# Fitting a minibinder to a C1q domain

How can a binder cover exposed aromatic rings while also satisfying the charged and polar groups beside them? That is the problem at this site on a C1q domain-containing protein from Dreissena polymorpha. All structures and outcomes here are model predictions, untested by experiment.

Target: MHFPTVISNEGNAYNPNTGHFTAPVNGLYYFTVQICQNPNYFINFYIEKGDASMSGATRLSNAMSHGNGYSCTTSSTSVKLHWNEHVLVLMASQYDNSVIYESTDARNQFTGTLIQEV

Starting binder: HSSSSGAKEPIPFQELKDRLKATPEGVADLANYVKGLIADNPRDRETVSDQADFVAKSPKDASLRKQFLKTIKAILEKNGYTVTEEGSQ

The predicted pose of the binder on its target:
């Protein structure tokens, strides 16, 4: 999944065409994601890290949400990354326009922050 | 036998529905069946387990079972299976 409006940190680490955050330095990073959904669906998503291909990715967090109203769900993790490691949000449930809700009052966001360079 | 020929037997969607009883054991039965079919994909197996654990907490909720079945169908198709639906047989 990619987020055109997801907040990238300094260094232009987020590529909206791939949906990947790429670590500009070795460091400890904090990621947060918010996904908003239409009523009567569940969503399941992960934050994952890996190389550019993500073929052997490691799952860092999991979120599950279901409800009968519009809702937003947040997941967060801290992780040590090496230079050039990638992080993305994997939607493991249906996430087309019938499920994912986007408006001025329901924003889907992916944020990556460098806590400390190592 | 030749399991790598690409001629995987189609899976009737009704068989997935029939396995998914509205009990924690029924949810686990479908999950175990699917995980056996995708033994070479550990991340997809983890997704199946995670969603099954979630759905099993409220096994009588039909909306959860319906979406779980959609996930199962998508995962099986990603892993090279054809899932046949009613009216498409």
């Amino acid at each position: 999944m990619h987020f055109p409006t997801v907040i990238s940190n300094e260094g232009n680490a987020y590529n909206p065409n791939t949906g990947h955050f790429t670590a500009p330095v070795n460091g400890l990073y904090y990621f947060t994601v918010q996904i908003c959904q239409n009523p009567n669906y569940f969503i399941n998503f992960y934050i994952e890290k890996g190389d550019a291909s993500m073929s052997g990715a490691t799952r860092l967090s999991n979120a599950m949400s279901h409800g009968n109203g519009y809702s937003c769900t947040t997941s967060s993790t801290s992780v040590k990354l090496h230079w050039n490691e990638h992080v993305l949000v994997l939607m493991a449930s249906q996430y087309d326009n019938s499920v994912i809700y986007e408006s001025t009052d329901a924003r889907n966001q992916f944020t990556g922050t460098l806590i400390q360079e190592v | 036998h030749s399991s790598s020929s690409g001629a995987k037997e189609p899976i009737p969607f009704q068989e997935l529905k029939d396995r998914l009883k509205a009990t924690p054991e029924g949810v686990a039965d479908l999950a175990n069946y699917v995980k056996g079919l995708i033994a070479d994909n550990p991340r997809d197996r983890e997704t199946v387990s995670d969603q099954a654990d979630f759905v099993a907490k409220s096994p009588k909720d039909a909306s959860l079972r319906k979406q779980f079945l959609k996930t199962i169908k998508a995962i099986l198709e990603k892993n090279g299976y054809t899932v046949t639906e009613e009216g498409s047989q």

The 89-residue binder meets the target through helices 3 and 4. Each candidate makes replacements in the baseline, the best design so far, and is compared with it.

## Candidate 1

Problem: What does E46L do in binder helix 3?

Solution: Predicted affinity falls sharply. Glutamate forms a salt bridge with target R59, which leucine cannot do, and no reliable binding arrangement emerges. The baseline stays.

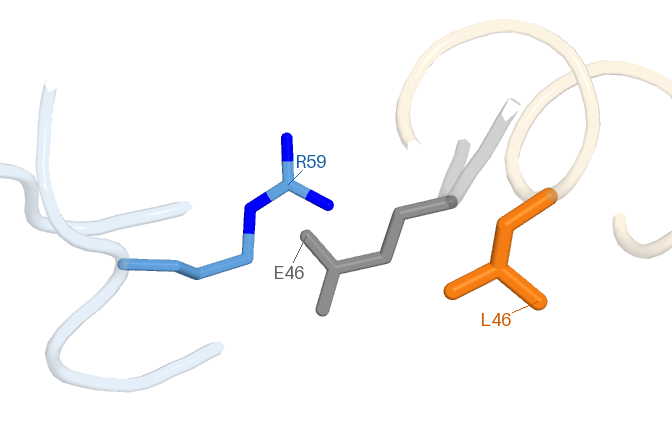
E46L near target R59, with the old side chain gray, the new one orange and target residues blue. Dashes in these pictures mark polar contacts in a single prediction; the discussion ignores those that don't recur across predictions.

## Candidate 2

Problem: How does D50T, a turn along helix 3, fare?

Solution: It is predicted to bind far worse and is dropped. Aspartate lies against target Y46 and hydrogen-bonds to it. With neutral, branched threonine, the binder's placement becomes uncertain.

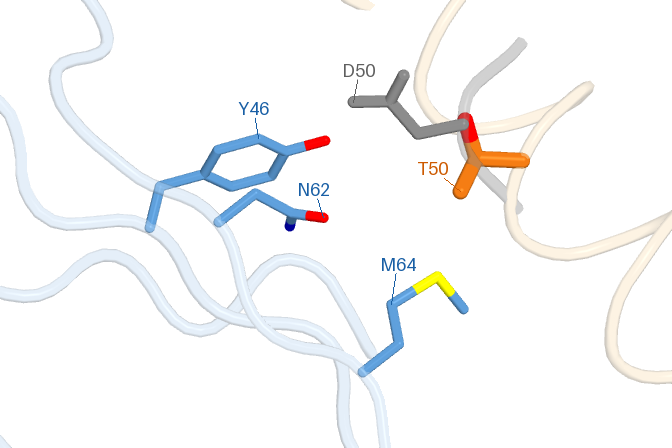
D50T near target Y46, N62 and M64.

## Candidate 3

Problem: What follows from Q51Y+Q67W, in helices 3 and 4?

Solution: This candidate is expected to be a much weaker binder and is discarded. Both glutamines touch target F42 and make hydrogen bonds, binder Q51 to target N44 and A92, binder Q67 to the F42 backbone. No convincing complex remains; either ring may be too bulky.

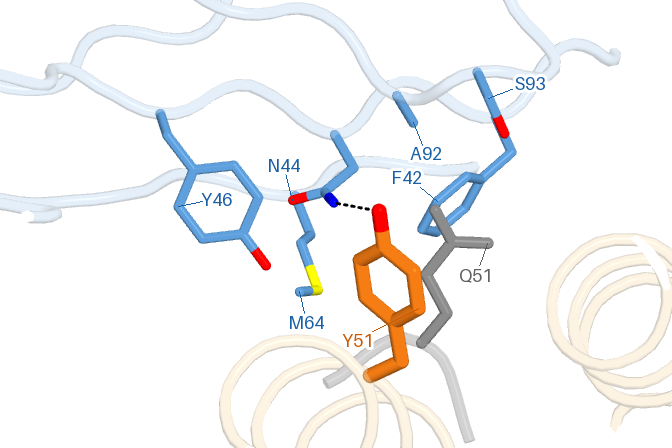
Q51Y near target F42, N44 and A92.

## Candidate 4

Problem: What about Q67I alone?

Solution: Predicted affinity decreases, so glutamine stays. Isoleucine still touches target F42 but loses the backbone hydrogen bond and the contact with target Y41. Glutamine's reach and amide probably suit this loop better.

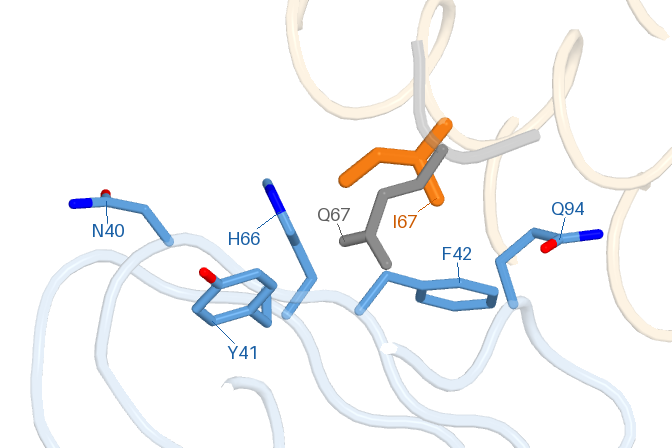
Q67I near target Y41 and F42.

## Candidate 5

Problem: How does Q51H+F54P, in helix 3, compare?

Solution: It is predicted to bind more weakly and is rejected. Histidine trades hydrogen bonds with target N44 and A92 for one with S93. Proline keeps phenylalanine's contact with target F42, loses M64 and H66, and may distort the helix. Either replacement could be responsible.

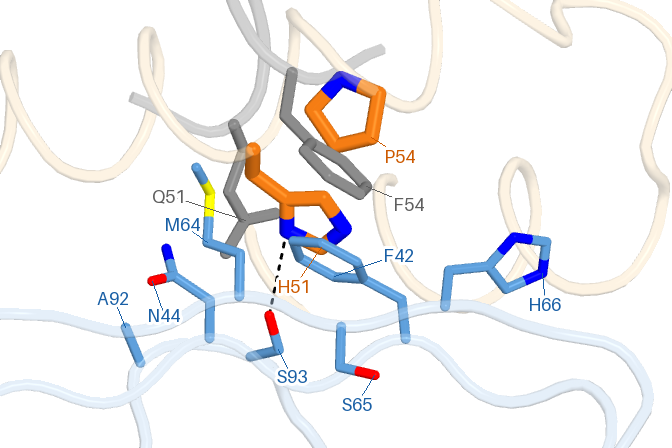
Q51H+F54P near target F42, N44, M64, H66 and S93.

## Candidate 6

Problem: What happens with E46Y in helix 3?

Solution: The candidate is predicted to bind far worse, and the baseline stands. Tyrosine can stack against arginine but cannot reproduce the salt bridge to target R59. As with leucine, no dependable complex appears, suggesting that charge matters here.

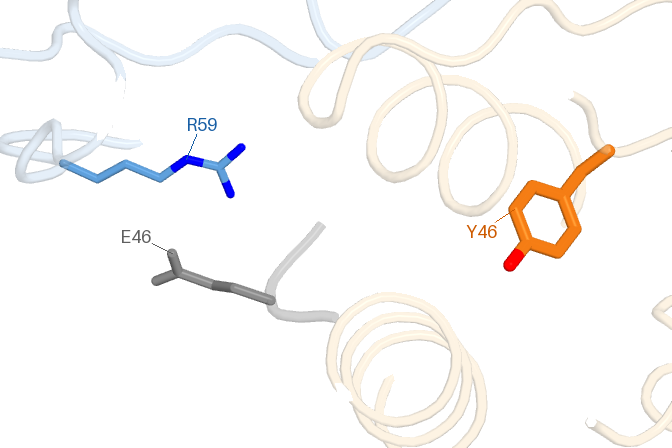
E46Y near target R59, with the variant overlaid on the earlier design's pose.

## Candidate 7

Problem: How does D50A fare in the same helix?

Solution: Predicted affinity falls steeply, so aspartate stays. Alanine cannot hydrogen-bond to target Y46, and the binding arrangement is again unresolved. Since alanine favors helices, threonine's branching probably isn't the whole explanation for candidate 2.

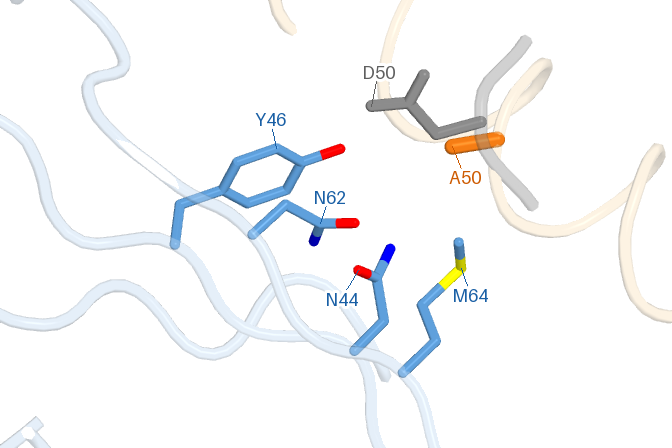
D50A near target Y46, N62 and M64.

## Candidate 8

Problem: What does S63N+K70E do in helix 4?

Solution: It is predicted to bind better and becomes the baseline. Serine's hydrogen bond to target H66 gives way to asparagine grazing target N40, while glutamate loses lysine's bond to target Q94. Binder R43 newly rests against target R59, but these contacts don't clearly explain the gain.

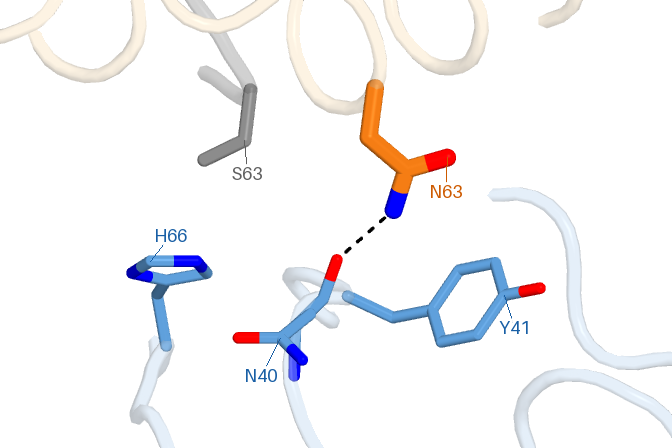
S63N near target N40, Y41 and H66.

## Candidate 9

Problem: How does F54Y+L64V, in helices 3 and 4, compare?

Solution: It is expected to be a weaker binder and is set aside. Tyrosine gains contact with target S65 and a hydrogen bond to the H66 backbone, but leaves F42. Valine retains leucine's partners, target F42 and H66. Poorer coverage of F42 by either replacement may be the cost.

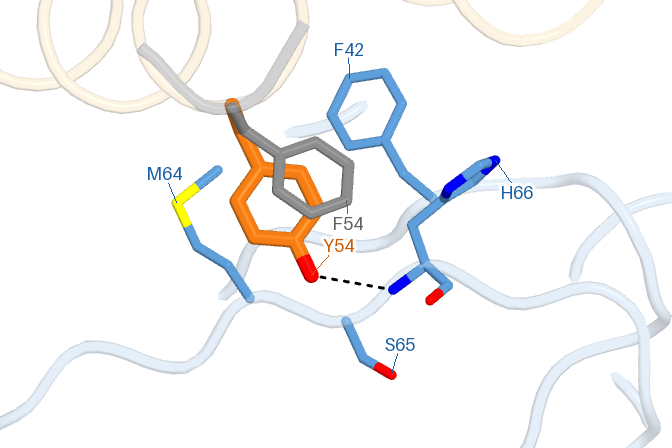
F54Y near target F42, M64, S65 and H66.

## Candidate 10

Problem: What follows from I11V+E70K, in a binder loop and helix 4?

Solution: Predicted affinity increases, and both replacements carry forward. The restored lysine lies against target Q94, where glutamate had no lasting contact. Position 11 makes no stable target contact either way, so lysine is the likelier contributor, though it isn't tested alone.

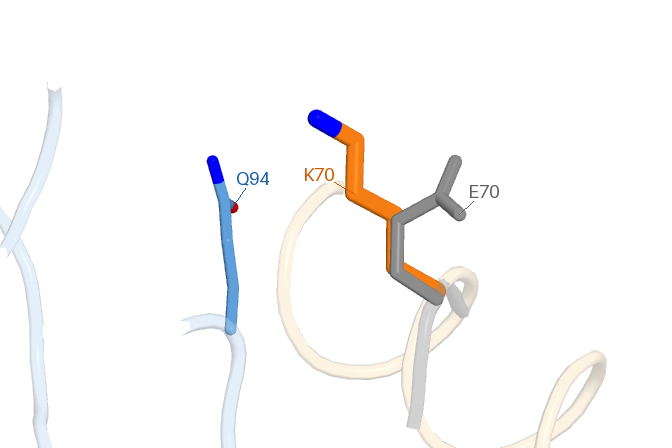
E70K near target Q94.

## Candidate 11

Problem: What does D50P+F68W do in helices 3 and 4?

Solution: Predicted affinity is about unchanged, and the baseline stays. Proline gives up aspartate's hydrogen bonds to target Y46 and N62 and touches M64 instead. Binder E46 also loses its salt bridge. Tryptophan settles against target F42, which phenylalanine only brushed. New nonpolar contact may offset the losses, so these polar bonds are not indispensable in every setting.

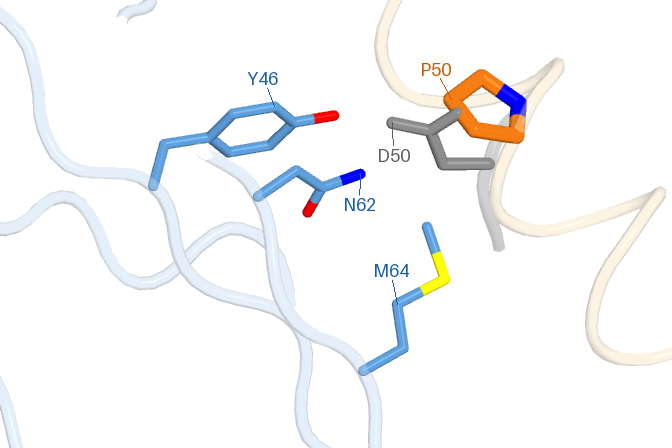
D50P near target Y46, N62 and M64.

## Candidate 12

Problem: How does R43Y+Q67M, in helices 3 and 4, fare?

Solution: It is predicted to bind much more weakly and is dropped. Tyrosine reduces arginine's salt bridge with target E48 to a hydrogen bond and loses the bonds to the target backbone at M54, S55 and A57. Methionine, like isoleucine earlier, touches only target F42. Both replacements plausibly contribute.

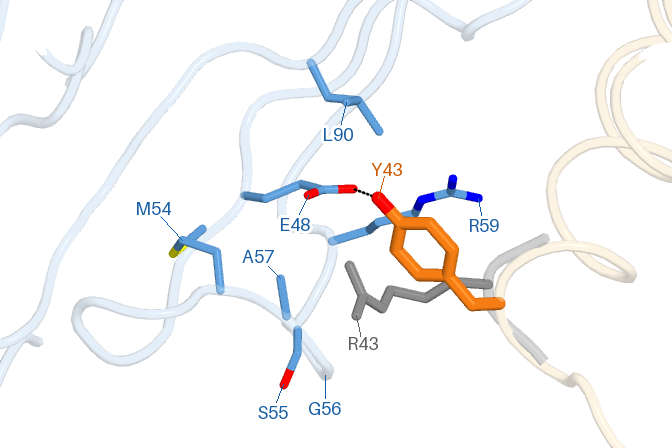
R43Y near target E48, M54, S55, A57 and R59.

## Candidate 13

Problem: What does T71N do in helix 4?

Solution: This candidate is predicted to bind more tightly and becomes the baseline. Threonine only skims target A92 and S93, whereas asparagine sits against S93, perhaps through its longer reach. Binder F54 and N63 also gain contact with target S65 and N40 respectively, although binder R43 loses bonds to the target backbone.

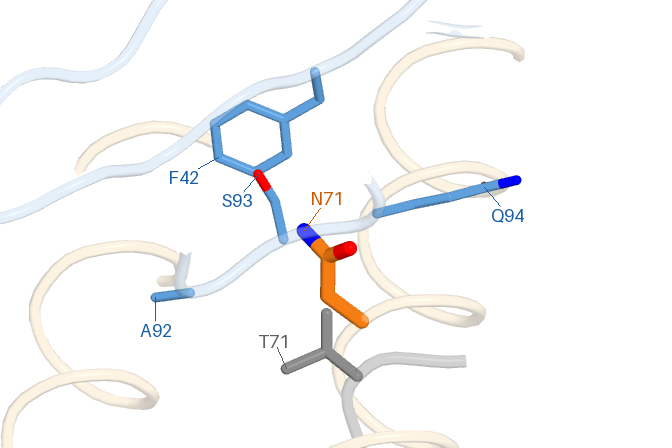
T71N near target A92, S93 and Q94.

## Candidate 14

Problem: How does F54T+N71S, in helices 3 and 4, compare?

Solution: Predicted affinity decreases greatly, so neither is kept. Threonine retains target F42 and H66 but loses M64 and S65. Serine leaves target S93 and just grazes A92. Both smaller side chains probably leave the interface underfilled.

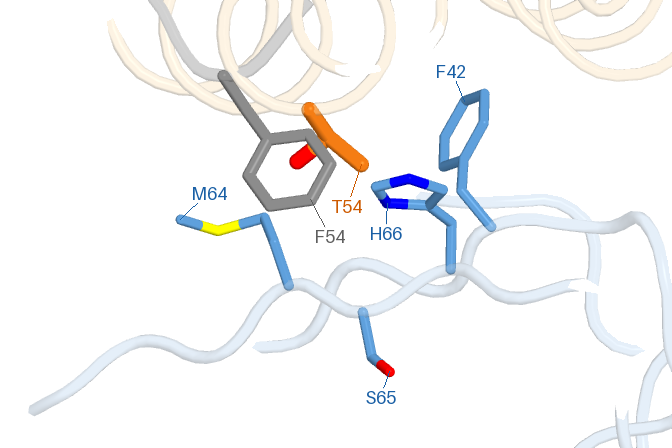
F54T near target F42, M64, S65 and H66.

## Candidate 15

Problem: What happens with Q67F+N71I in helix 4?

Solution: It is expected to be a far weaker binder and is rejected. Hydrophobic groups replace the amides facing target Y41, F42 and S93, and the binder finds no well-defined position. These loops may prefer polar partners, though the two effects cannot be separated.

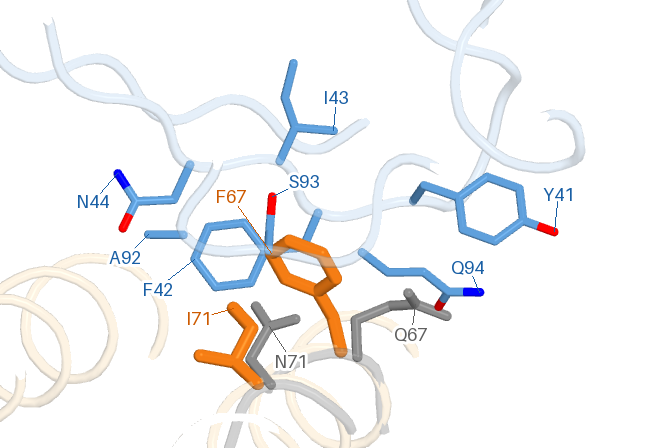
Q67F+N71I near target Y41, F42 and S93, with the variant overlaid on the earlier design's pose.

## Candidate 16

Problem: What does A22S+Q51M do, in a binder loop and helix 3?

Solution: Predicted affinity falls, and the baseline holds. Position 22 has no persistent target contact before or after. Methionine still lies against target F42 and N44 but cannot make glutamine's hydrogen bonds to N44 and the A92 backbone, the likelier cause.

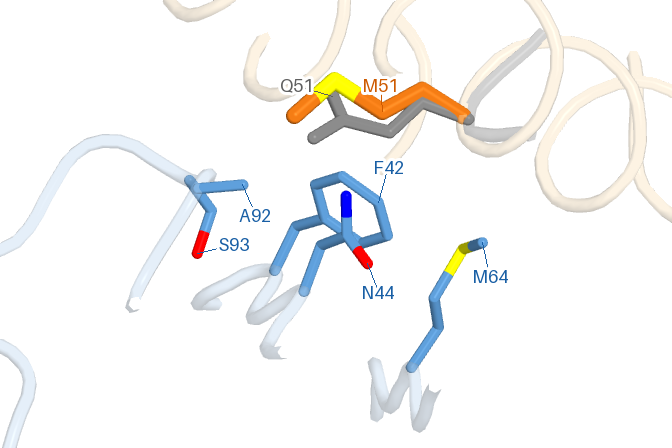
Q51M near target F42, N44 and A92.

## Candidate 17

Problem: How does E46D+L64M, in helices 3 and 4, fare?

Solution: It is predicted to bind worse and is not kept. Aspartate preserves the charge but appears too short for the salt bridge to target R59. Methionine keeps leucine's contacts with target F42 and H66, while neighboring binder N63 loses N40 and H66. Either replacement may matter.

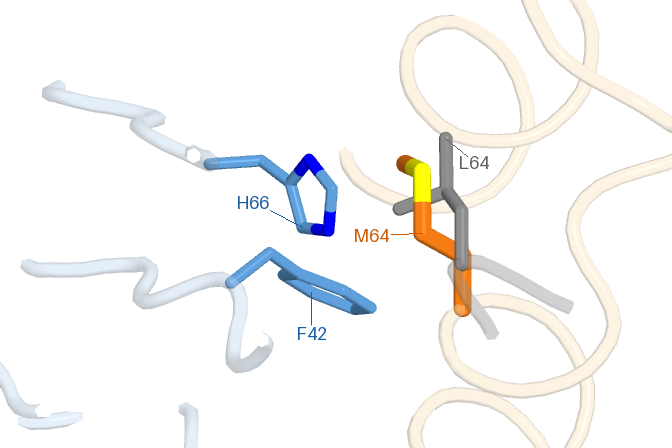
L64M near target F42 and H66.

## The resulting design

Candidate 13 is the best overall. It carries I11V+S63N+T71N and is predicted to bind far better than the start, with a confidently modelled interface.

Final binder: HSSSSGAKEPVPFQELKDRLKATPEGVADLANYVKGLIADNPRDRETVSDQADFVAKSPKDANLRKQFLKNIKAILEKNGYTVTEEGSQ

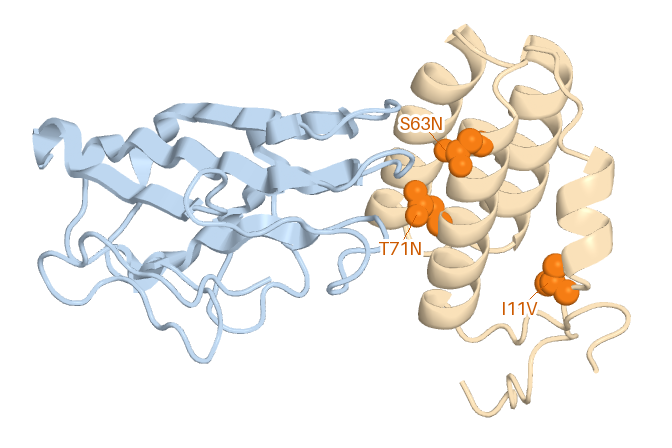
The final complex, with the target pale blue, the binder pale orange and side chains that differ from the start as orange spheres.

## What this target wants

The predictions favor a hydrophobic center with polar surroundings. Binder F54 and L64 cover target F42 and H66, with the phenylalanine also reaching M64 and S65. On the charged side, they favor binder R43 facing target E48, a full-length glutamate at 46 facing target R59, and binder D50 bonding to target Y46 and N62.

Amides suit the remaining contacts: binder Q51 at target N44 and A92, Q67 at Y41 and F42, and N71 at S93. Binder N63, beside target N40 and H66, and K70 are also retained, though neither is tested alone.

The predictions argue against uncompensated loss of the acids at binder positions 46 and 50. With less certainty, since most such replacements come in pairs, they also disfavor shrinking F54, exchanging R43 for tyrosine, or making the amides at 51, 67 and 71 aromatic or hydrophobic.